Designing a minibinder for an Enterobacter winged helix-turn-helix domain

The starting design is an 84-residue minibinder that lays two helices against a winged helix-turn-helix domain-containing protein from Enterobacter.

Target sequence: MLNTIAIGTSLTLDVQTRELTWTDTQESVTLPQSAYLCLAALAEAQGEVLSQEQLMEIGWRSAGVEVIDDSVRVMITKLRRAFAQLDLQEAITLIAVTRSGYRLLVREASSELPPPAQDEPAVPDVPPVAAHAPARDCRF

Starting design: QEEEEELDEDSPEYQRLMDRFDEKNEPFFDRFNQQENRILDKLPQARSPEERRQAQREFMRLQRRFFREYYRRFREFLREEQQQ

The predicted pose of the binder on its target:
């Protein structure tokens, strides 16, 4: 029935060919089946977290194969690389939620406003201490 | 020094580390993905339980071989990162 899944305003995922296509350029990458199935589920979840177990079920067990935990991490890496190859790392982000799973963040197309660099009230109250992030010996 | 701190998979440092690892090993991951797709495409085409089981066994062998090499590459990568 559904032949494509829209992800934000710039991407479509073709259900039959497993192609992820950037609509502006028509560039595409073909996803491995596990990555395709999981991306489709993450997009359908509309930003909600899918657990590690759900992703294992969606990407592998639904196809009748066994899977190990590290397979999910490798699949997530492949998805992130596909987004970068299409130059979409600012529009789409896979967020790891510690101990819970992963969620897909898609920037809204309705925010065509030129993002003022200070959309959040830039409270740069913190003098930038970030450059030296050693092993976080926060003095606690 | 503080070994009690576990690797934080959500930290920017960990994410940068994994990005560098992925870049160095791009052809390895691409080859695995192609092999995975070929095997998984056999499952909906299987005409018998035996054909289905054969494809599942092929996948498990591929998966074992891939992760053996993946962890070997990752340990070596970590050594190189520490020796700057």
């Amino acid at each position: 029935m559904l032949n494509t899944i829209a992800i934000g305003t710039s991407l479509t995922l073709d259900v039959q060919t497993r192609e992820l296509t950037w609509t502006d350029t028509q560039e595409s990458v073909t996803l491995p089946q596990s990555a395709y199935l999981c991306l489709a589920a993450l997009a359908e979840a509309q930003g909600e977290v899918l657990s590690q177990e759900q992703l294992m079920e969606i990407g592998w067990r639904s196809a009748g194969v066994e899977v190990i935990d590290d397979s999910v991490r490798v699949m997530i890496t492949k998805l992130r690389r596909a987004f970068a190859q299409l130059d979409l790392q600012e529009a789409i982000t896979l967020i790891a939620v510690t101990r819970s799973g992963y969620r897909l963040l898609v920037r809204e197309a309705s925010s065509e406003l030129p993002p003022p660099a200070q959309d959040e009230p830039a409270v740069p109250d913190v003098p930038p201490v970030a450059a030296h992030a050693p092993a976080r010996d926060c003095r606690f | 020094q503080e070994e009690e701190e576990e690797l934080d998979e959500d930290s920017p440092e960990y994410q940068r580390l994994m990005d560098r690892f992925d870049e160095k090993n791009e052809p390895f991951f691409d080859r695995f993905n192609q092999q995975e797709n070929r095997i998984l495409d056999k499952l909906p085409q299987a005409r018998s339980p035996e054909e289905r089981r054969q494809a599942q066994r092929e996948f498990m062998r591929l998966q074992r071989r891939f992760f053996r090499e993946y962890y070997r590459r990752f340990r070596e990568f970590l050594r190189e990162e520490q020796q700057q």

The binder's first helix runs from the target's Thr77 and Arg81 past Pro32 and Gln33 to Ala63. Its second follows the target's Gly64 to Ile68 loop and continues along the helix bearing Asp70, Ser71 and Val74. All structures and binding effects here are computed, and only experiments could confirm them. Each trial mutates the binder and is compared with the incumbent, the best design so far.

1. What happens when Y14R, L43S, Q63N and F67G are made together? Predicted affinity falls sharply, and the model cannot place the binder with confidence. In the incumbent, Phe67 rests against the target's Ile68, Asp70, Ser71 and Val74, while Gln63 hydrogen-bonds to target Ser71. Binder Leu43 meets target Ala63, and binder Tyr14 only grazes target Arg73. Removing the Phe67 ring is a plausible cause, but no mutation is isolated here.

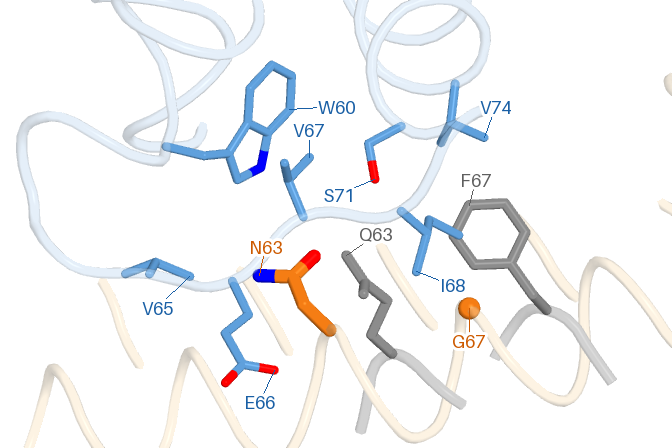
Q63N and F67G near the target's Ile68, Ser71 and Val74, with old side chains in gray, new ones in orange and target residues in blue. The close-ups each come from a single predicted structure, whose polar contacts are dashed; a bond that most other predictions lack is treated as absent in the text.

2. How does F59V fare in the second helix? It is a poorer predicted binder. The binder's Phe59 touches both Trp60 and Val65 of the target, whereas valine reaches only Val65. The hydrogen bond from binder Gln63 to target Ser71 also disappears. This hydrophobic patch probably needs the reach of a ring.

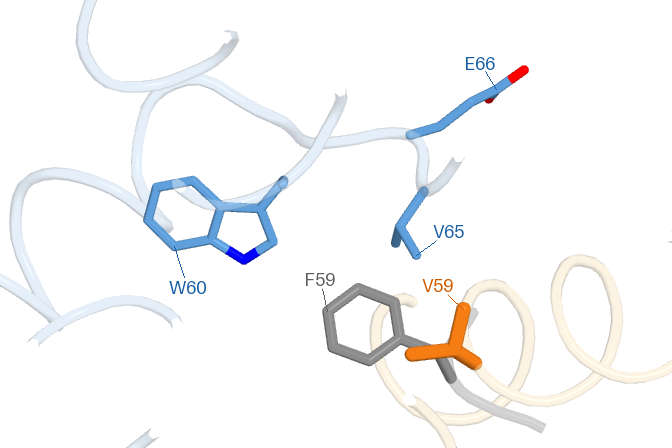
F59V beside the target's Trp60, Val65 and Glu66.

3. What does Q63S do on its own? The design is much less likely to bind, by the model, which finds no reliable placement for it. Serine is polar, like the binder's Gln63, but probably too short to fill the space beside target Ser71, the glutamine's hydrogen-bond partner.

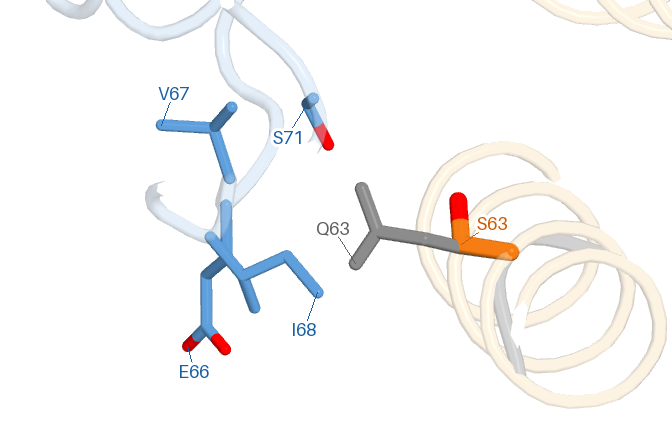
Q63S, with the variant laid onto the earlier design's pose, near the target's Ile68 and Ser71.

4. Does E5D, in the binder's opening loop, make a difference? Predicted affinity is essentially unchanged. Neither acidic side chain keeps in contact with the target. Elsewhere, the salt bridge from binder Glu26 to target Arg81 drops out, with no evident cost.

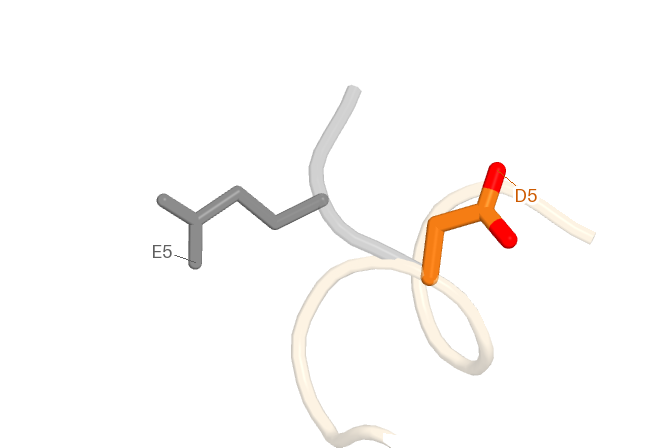
E5D, with the old binder laid onto the new pose and no target residue close enough to draw.

5. What comes of combining Y14S, E26D, F59Y and Q63L? The variant is about level by the score, so the incumbent stays. The binder repositions, with Tyr59 hydrogen-bonding to target Trp60 while still touching target Val65. Binder Leu63 exchanges the bond to target Ser71 for nonpolar contact with target Val67 and Ile68. Binder Ser14 has no lasting partner, and binder Asp26 loses target Arg81. Gains and losses may cancel, but the Ser71 bond is dispensable in this combination.

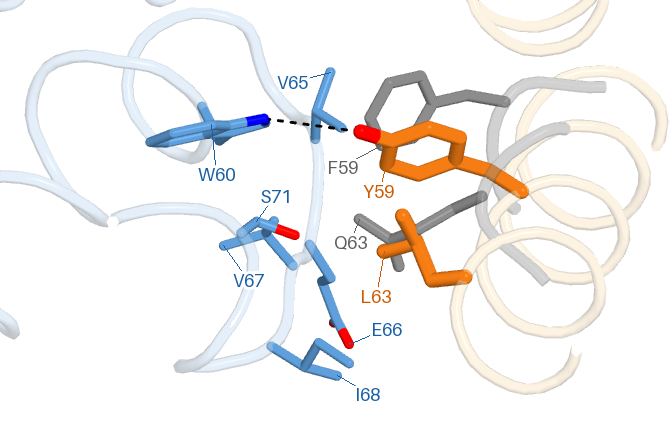
Q63L and F59Y near the target's Trp60, Val65, Val67, Ile68 and Ser71.

6. What is the effect of Y71I? It is expected to reduce affinity greatly, and no dependable binding arrangement emerges. The binder's Tyr71 lies against target Asp70 and hydrogen-bonds to it. Isoleucine has neither a broad ring nor a hydrogen-bond donor in its side chain, and either loss could matter.

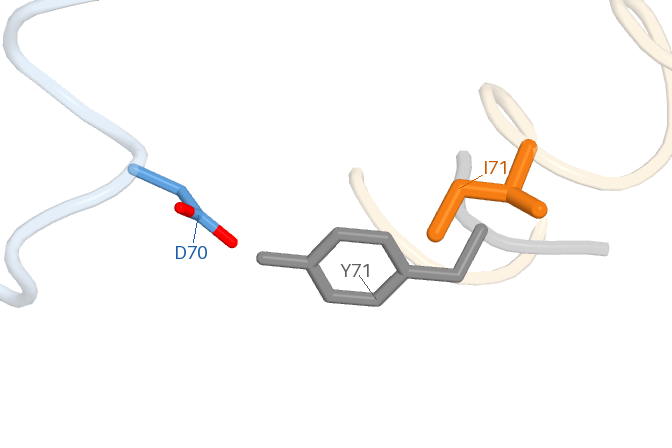
Y71I beside the target's Asp70.

7. How does the design respond to F66I? Predicted affinity falls. The binder's Phe66 leans on target Val74, but isoleucine makes no consistent target contact. The binder also moves, separating its Leu43 from target Ala63. Hydrophobicity alone seems insufficient without the length to reach Val74.

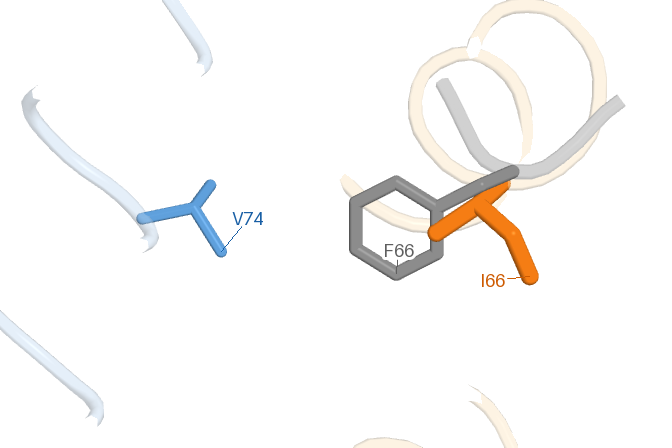
F66I beside the target's Val74.

8. Where do E5Q, D10Y, F29D and Y70N leave the design? It is far inferior by the score, and its position on the target becomes uncertain. The binder's Phe29 and Tyr70 both cover target Val74 in the incumbent, so small polar replacements plausibly strip that nonpolar patch. However, binder Asp10, which touches target Ala96 and hydrogen-bonds to target Thr98, changes too, as does the noncontacting Glu5. The blame cannot be divided.

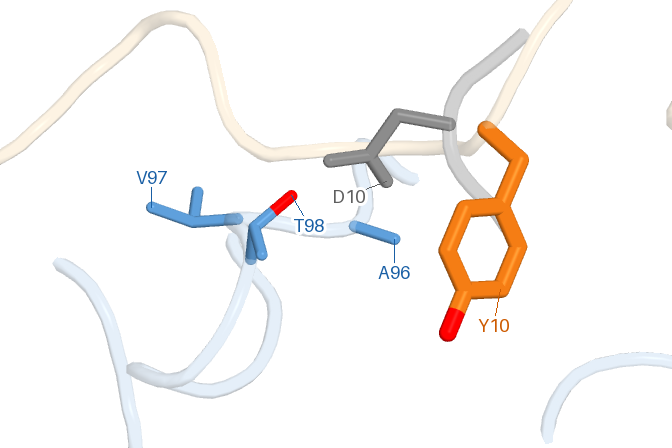
D10Y, with the variant laid onto the earlier design's pose, near the target's Ala96, Val97 and Thr98.

9. What follows from N37D in the first helix? It is expected to enhance affinity, and the variant becomes the incumbent. Like the asparagine, binder Asp37 touches target Pro32 and hydrogen-bonds to the backbone of target Gln33, but it adds a salt bridge to target Arg18. Gaining a complementary charge at almost the same size probably explains the benefit. As the binder resettles, its Gln63 gains a bond to the backbone of target Ile68, while its Leu43 eases away from target Ala63.

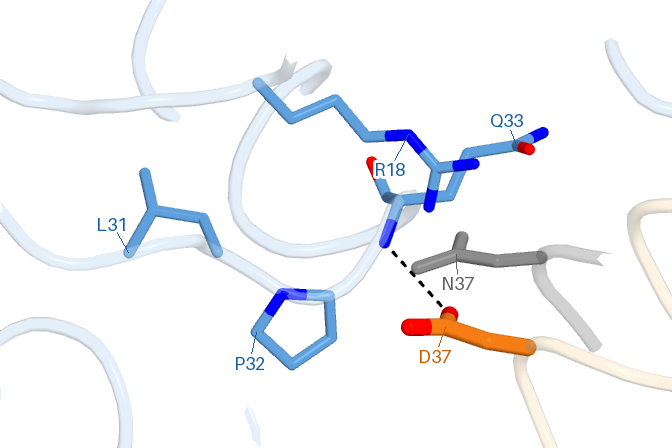
N37D among the target's Arg18, Pro32 and Gln33.

10. With Asp37 in place, how do E26N, D41Q, L43F and M60I perform? Together they make a much poorer predicted binder. Binder Asn26 keeps only a hydrogen bond where glutamate had a salt bridge to target Arg81, and binder Gln41 gives up the bridge to target Arg18. Binder Phe43 meets target Val65, and binder Ile60 moves from target Glu66 to Val67 and Ile68. In the altered pose, binder Asp37 and Leu40 lose their hold on target Gln33. The new contacts apparently cannot compensate, though no single cause is established.

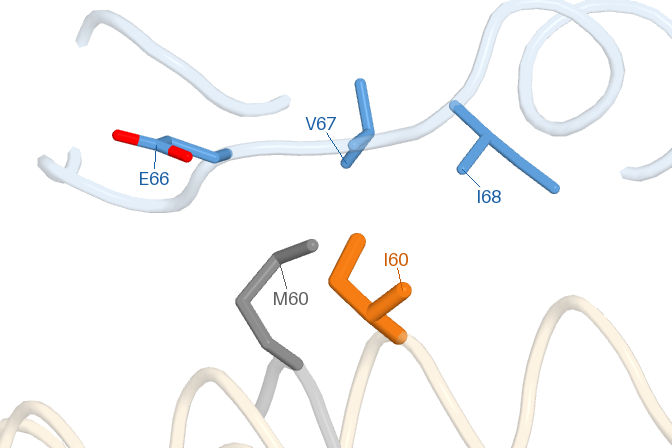
M60I near the target's Glu66, Val67 and Ile68.

11. What does L40Y bring? Predicted affinity falls steeply. The binder's Leu40 sits between target Gln33 and Val65. Tyrosine keeps Gln33, trades Val65 for Ala63 and hydrogen-bonds to the backbone of target Gly59. The binder is displaced, and its Asp37 loses both the salt bridge to target Arg18 and the bond to target Gln33. Accommodating the hydroxyl may cost more than its new bond returns.

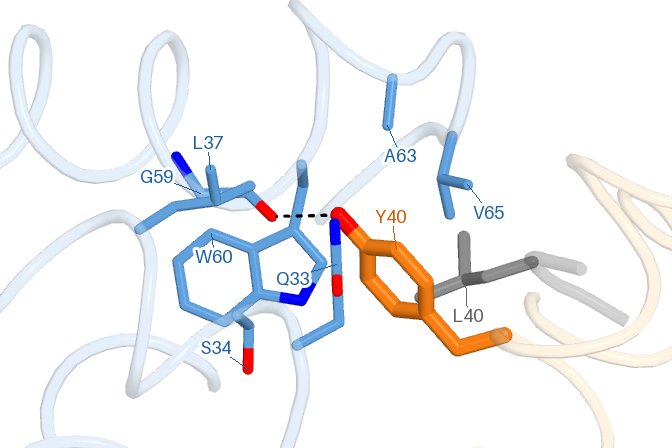
L40Y among the target's Gln33, Gly59, Ala63 and Val65.

12. How does Y71W compare? Predicted affinity holds about steady, and the mutation is not kept. In this incumbent, binder Tyr71 bonds to target Asp70 and touches Phe140 in the target's tail, while tryptophan contacts the tail's Ala135 instead. Since tryptophan is tolerated and isoleucine was not, a large aromatic ring may matter more than the bond to Asp70.

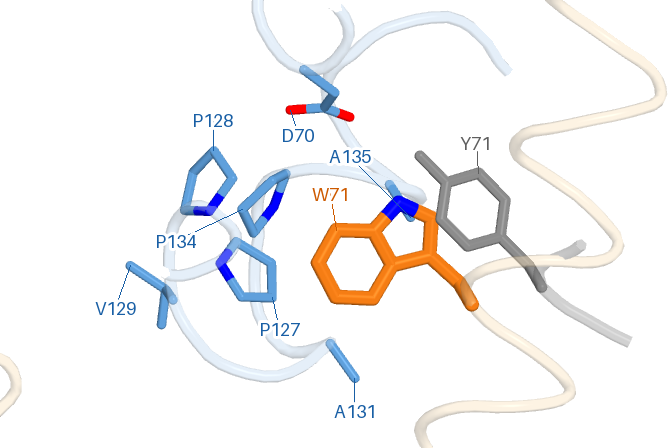
Y71W with the target's Asp70, Pro134 and Ala135.

13. What happens with D41N? The model rates it about as likely to bind as the incumbent, which remains. Binder residue 41 loses its salt bridge to target Arg18 and only brushes target Gln33, and the binder adjusts its position. Its Asp37 may already supply enough negative charge for that arginine.

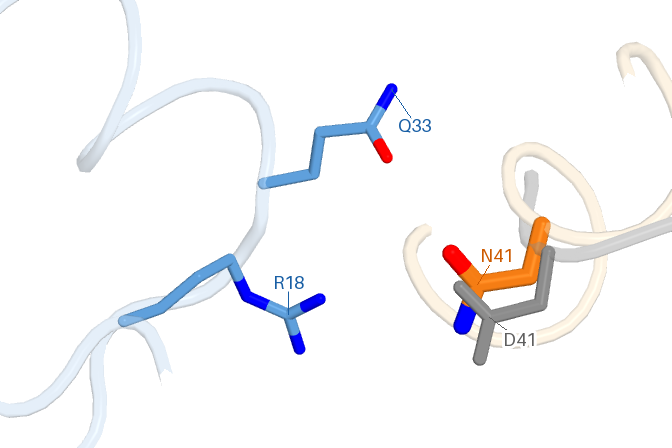
D41N near the target's Arg18 and Gln33.

14. What about D19I, earlier in the first helix? Predicted affinity rises sharply, making this the incumbent. Binder Asp19 has no stable partner, but isoleucine nestles against target Arg80 and Arg81, presumably along the nonpolar stems of their side chains. In the new pose, binder Gln15 also reaches target Arg80, and binder Asp22 forms salt bridges with target Lys78 and Arg81. A basic patch can thus offer a surface for hydrophobic contact as well as charge.

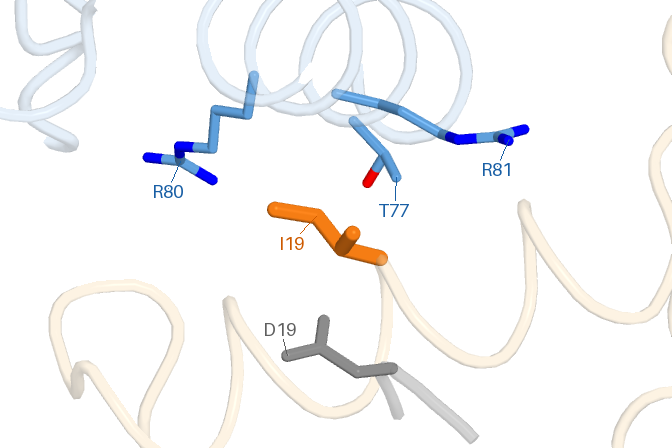
D19I near the target's Thr77, Arg80 and Arg81.

15. What do D10N, D22L, L40F and R52F do together? The variant is superior by the score, and all four are carried forward. Binder Leu22 replaces salt bridges with close contact along target Thr77, Lys78 and Arg81. Binder Phe40 keeps the leucine's partners, target Gln33 and Val65, and adds Trp60 and Ala63, without tyrosine's hydroxyl to accommodate. Binder Asn10 preserves the contacts with target Ala96, while binder Phe52 merely skims target Ala63 and Gly64. Binder Glu9 also gains a salt bridge to target Arg80. Broader nonpolar contact is a likely explanation, but the credit belongs to the set.

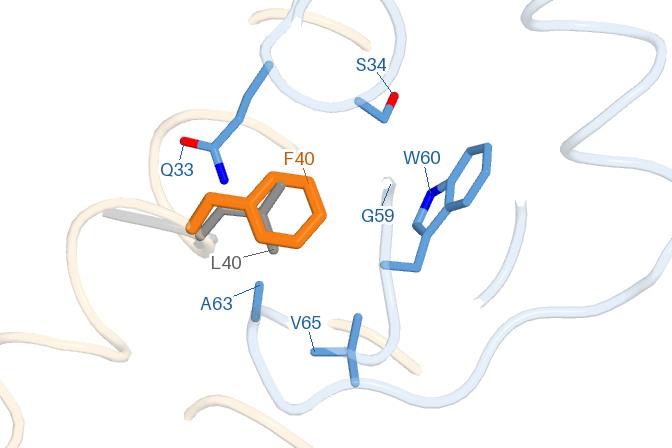
L40F, with the old binder laid onto the new pose, among the target's Gln33, Trp60, Ala63 and Val65.

16. How does Q63H fare against this incumbent? Predicted affinity hardly moves, and glutamine stays. Binder Gln63 hydrogen-bonds to target Ser71 and the backbone of target Ile68, whereas histidine only lightly touches target Val67 and Ser71. Binder Phe59 picks up target Val67. Histidine and leucine appear in tolerated variants, and the shorter serine and asparagine in much poorer ones, so filling the space may count more than these bonds.

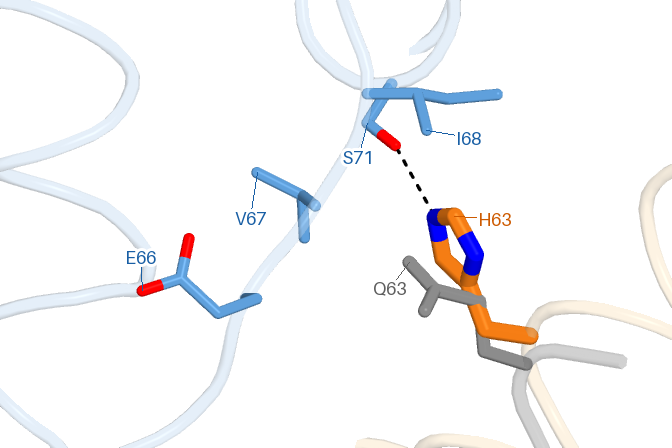
Q63H near the target's Val67, Ile68 and Ser71.

17. Does the charge reversal E50R alter anything? The two designs are comparable by the score, and the incumbent stands. Binder position 50 lies in the second helix and engages the target with neither side chain, which probably explains the indifference.

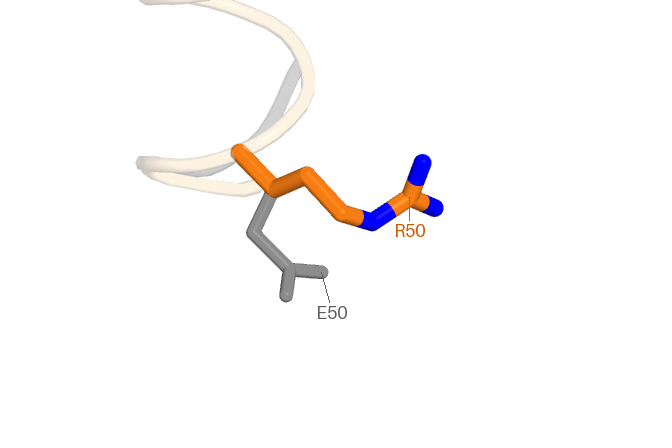
E50R, with no target residue close enough to draw.

18. What results from E6D, L7M, M18V and F40H? The design is less likely to bind, by the model, and is set aside. Binder positions 6 and 7 stay clear of the target, and binder Val18 meets target Thr77 more fully than methionine did. Binder His40 retains target Gln33 but loses Trp60, Ala63 and Val65. A smaller, more polar ring in this hydrophobic patch is the likeliest cause, although it is not tested alone.

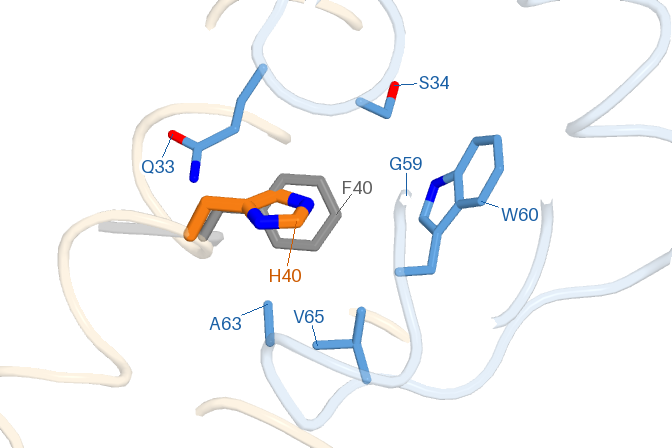
F40H among the target's Gln33, Trp60, Ala63 and Val65.

The best design overall comes from trial 15 and carries D10N, D19I, D22L, N37D, L40F and R52F. It is a far better predicted binder than the start, with a confidently modelled interface.

Final design: QEEEEELDENSPEYQRLMIRFLEKNEPFFDRFNQQEDRIFDKLPQARSPEEFRQAQREFMRLQRRFFREYYRRFREFLREEQQQ

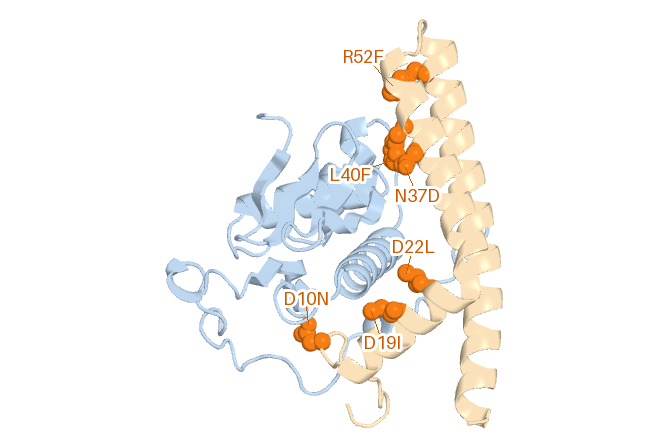
The whole final complex, with the target in pale blue, the binder in pale orange and side chains that differ from the start as orange spheres.

On the binder's first helix, the predictions favor isoleucine at 19 against the target's Arg80 and Arg81, and aspartate at 37 to pair with target Arg18. Leucine at 22, along the same basic patch as residue 19, and phenylalanine at 40, against target Trp60, Ala63 and Val65, are also favored, though only as part of a group of mutations.

On the second helix, they favor aromatic side chains at 59 for target Trp60 and Val65, at 66 for target Val74, and at 71 near target Asp70. The rings at binder positions 67 and 70 also cover target Val74 and appear worth keeping, on evidence from combined mutations. Binder position 63 seems to need about the bulk of glutamine, leucine or histidine, while positions 5 and 50 accept the changes tried.

The predictions argue against replacing those aromatic rings with smaller side chains, shortening residue 63 to serine, or placing tyrosine, and probably histidine, at 40. They give little reason to pursue a new hydrogen bond that pulls the binder off its existing contacts.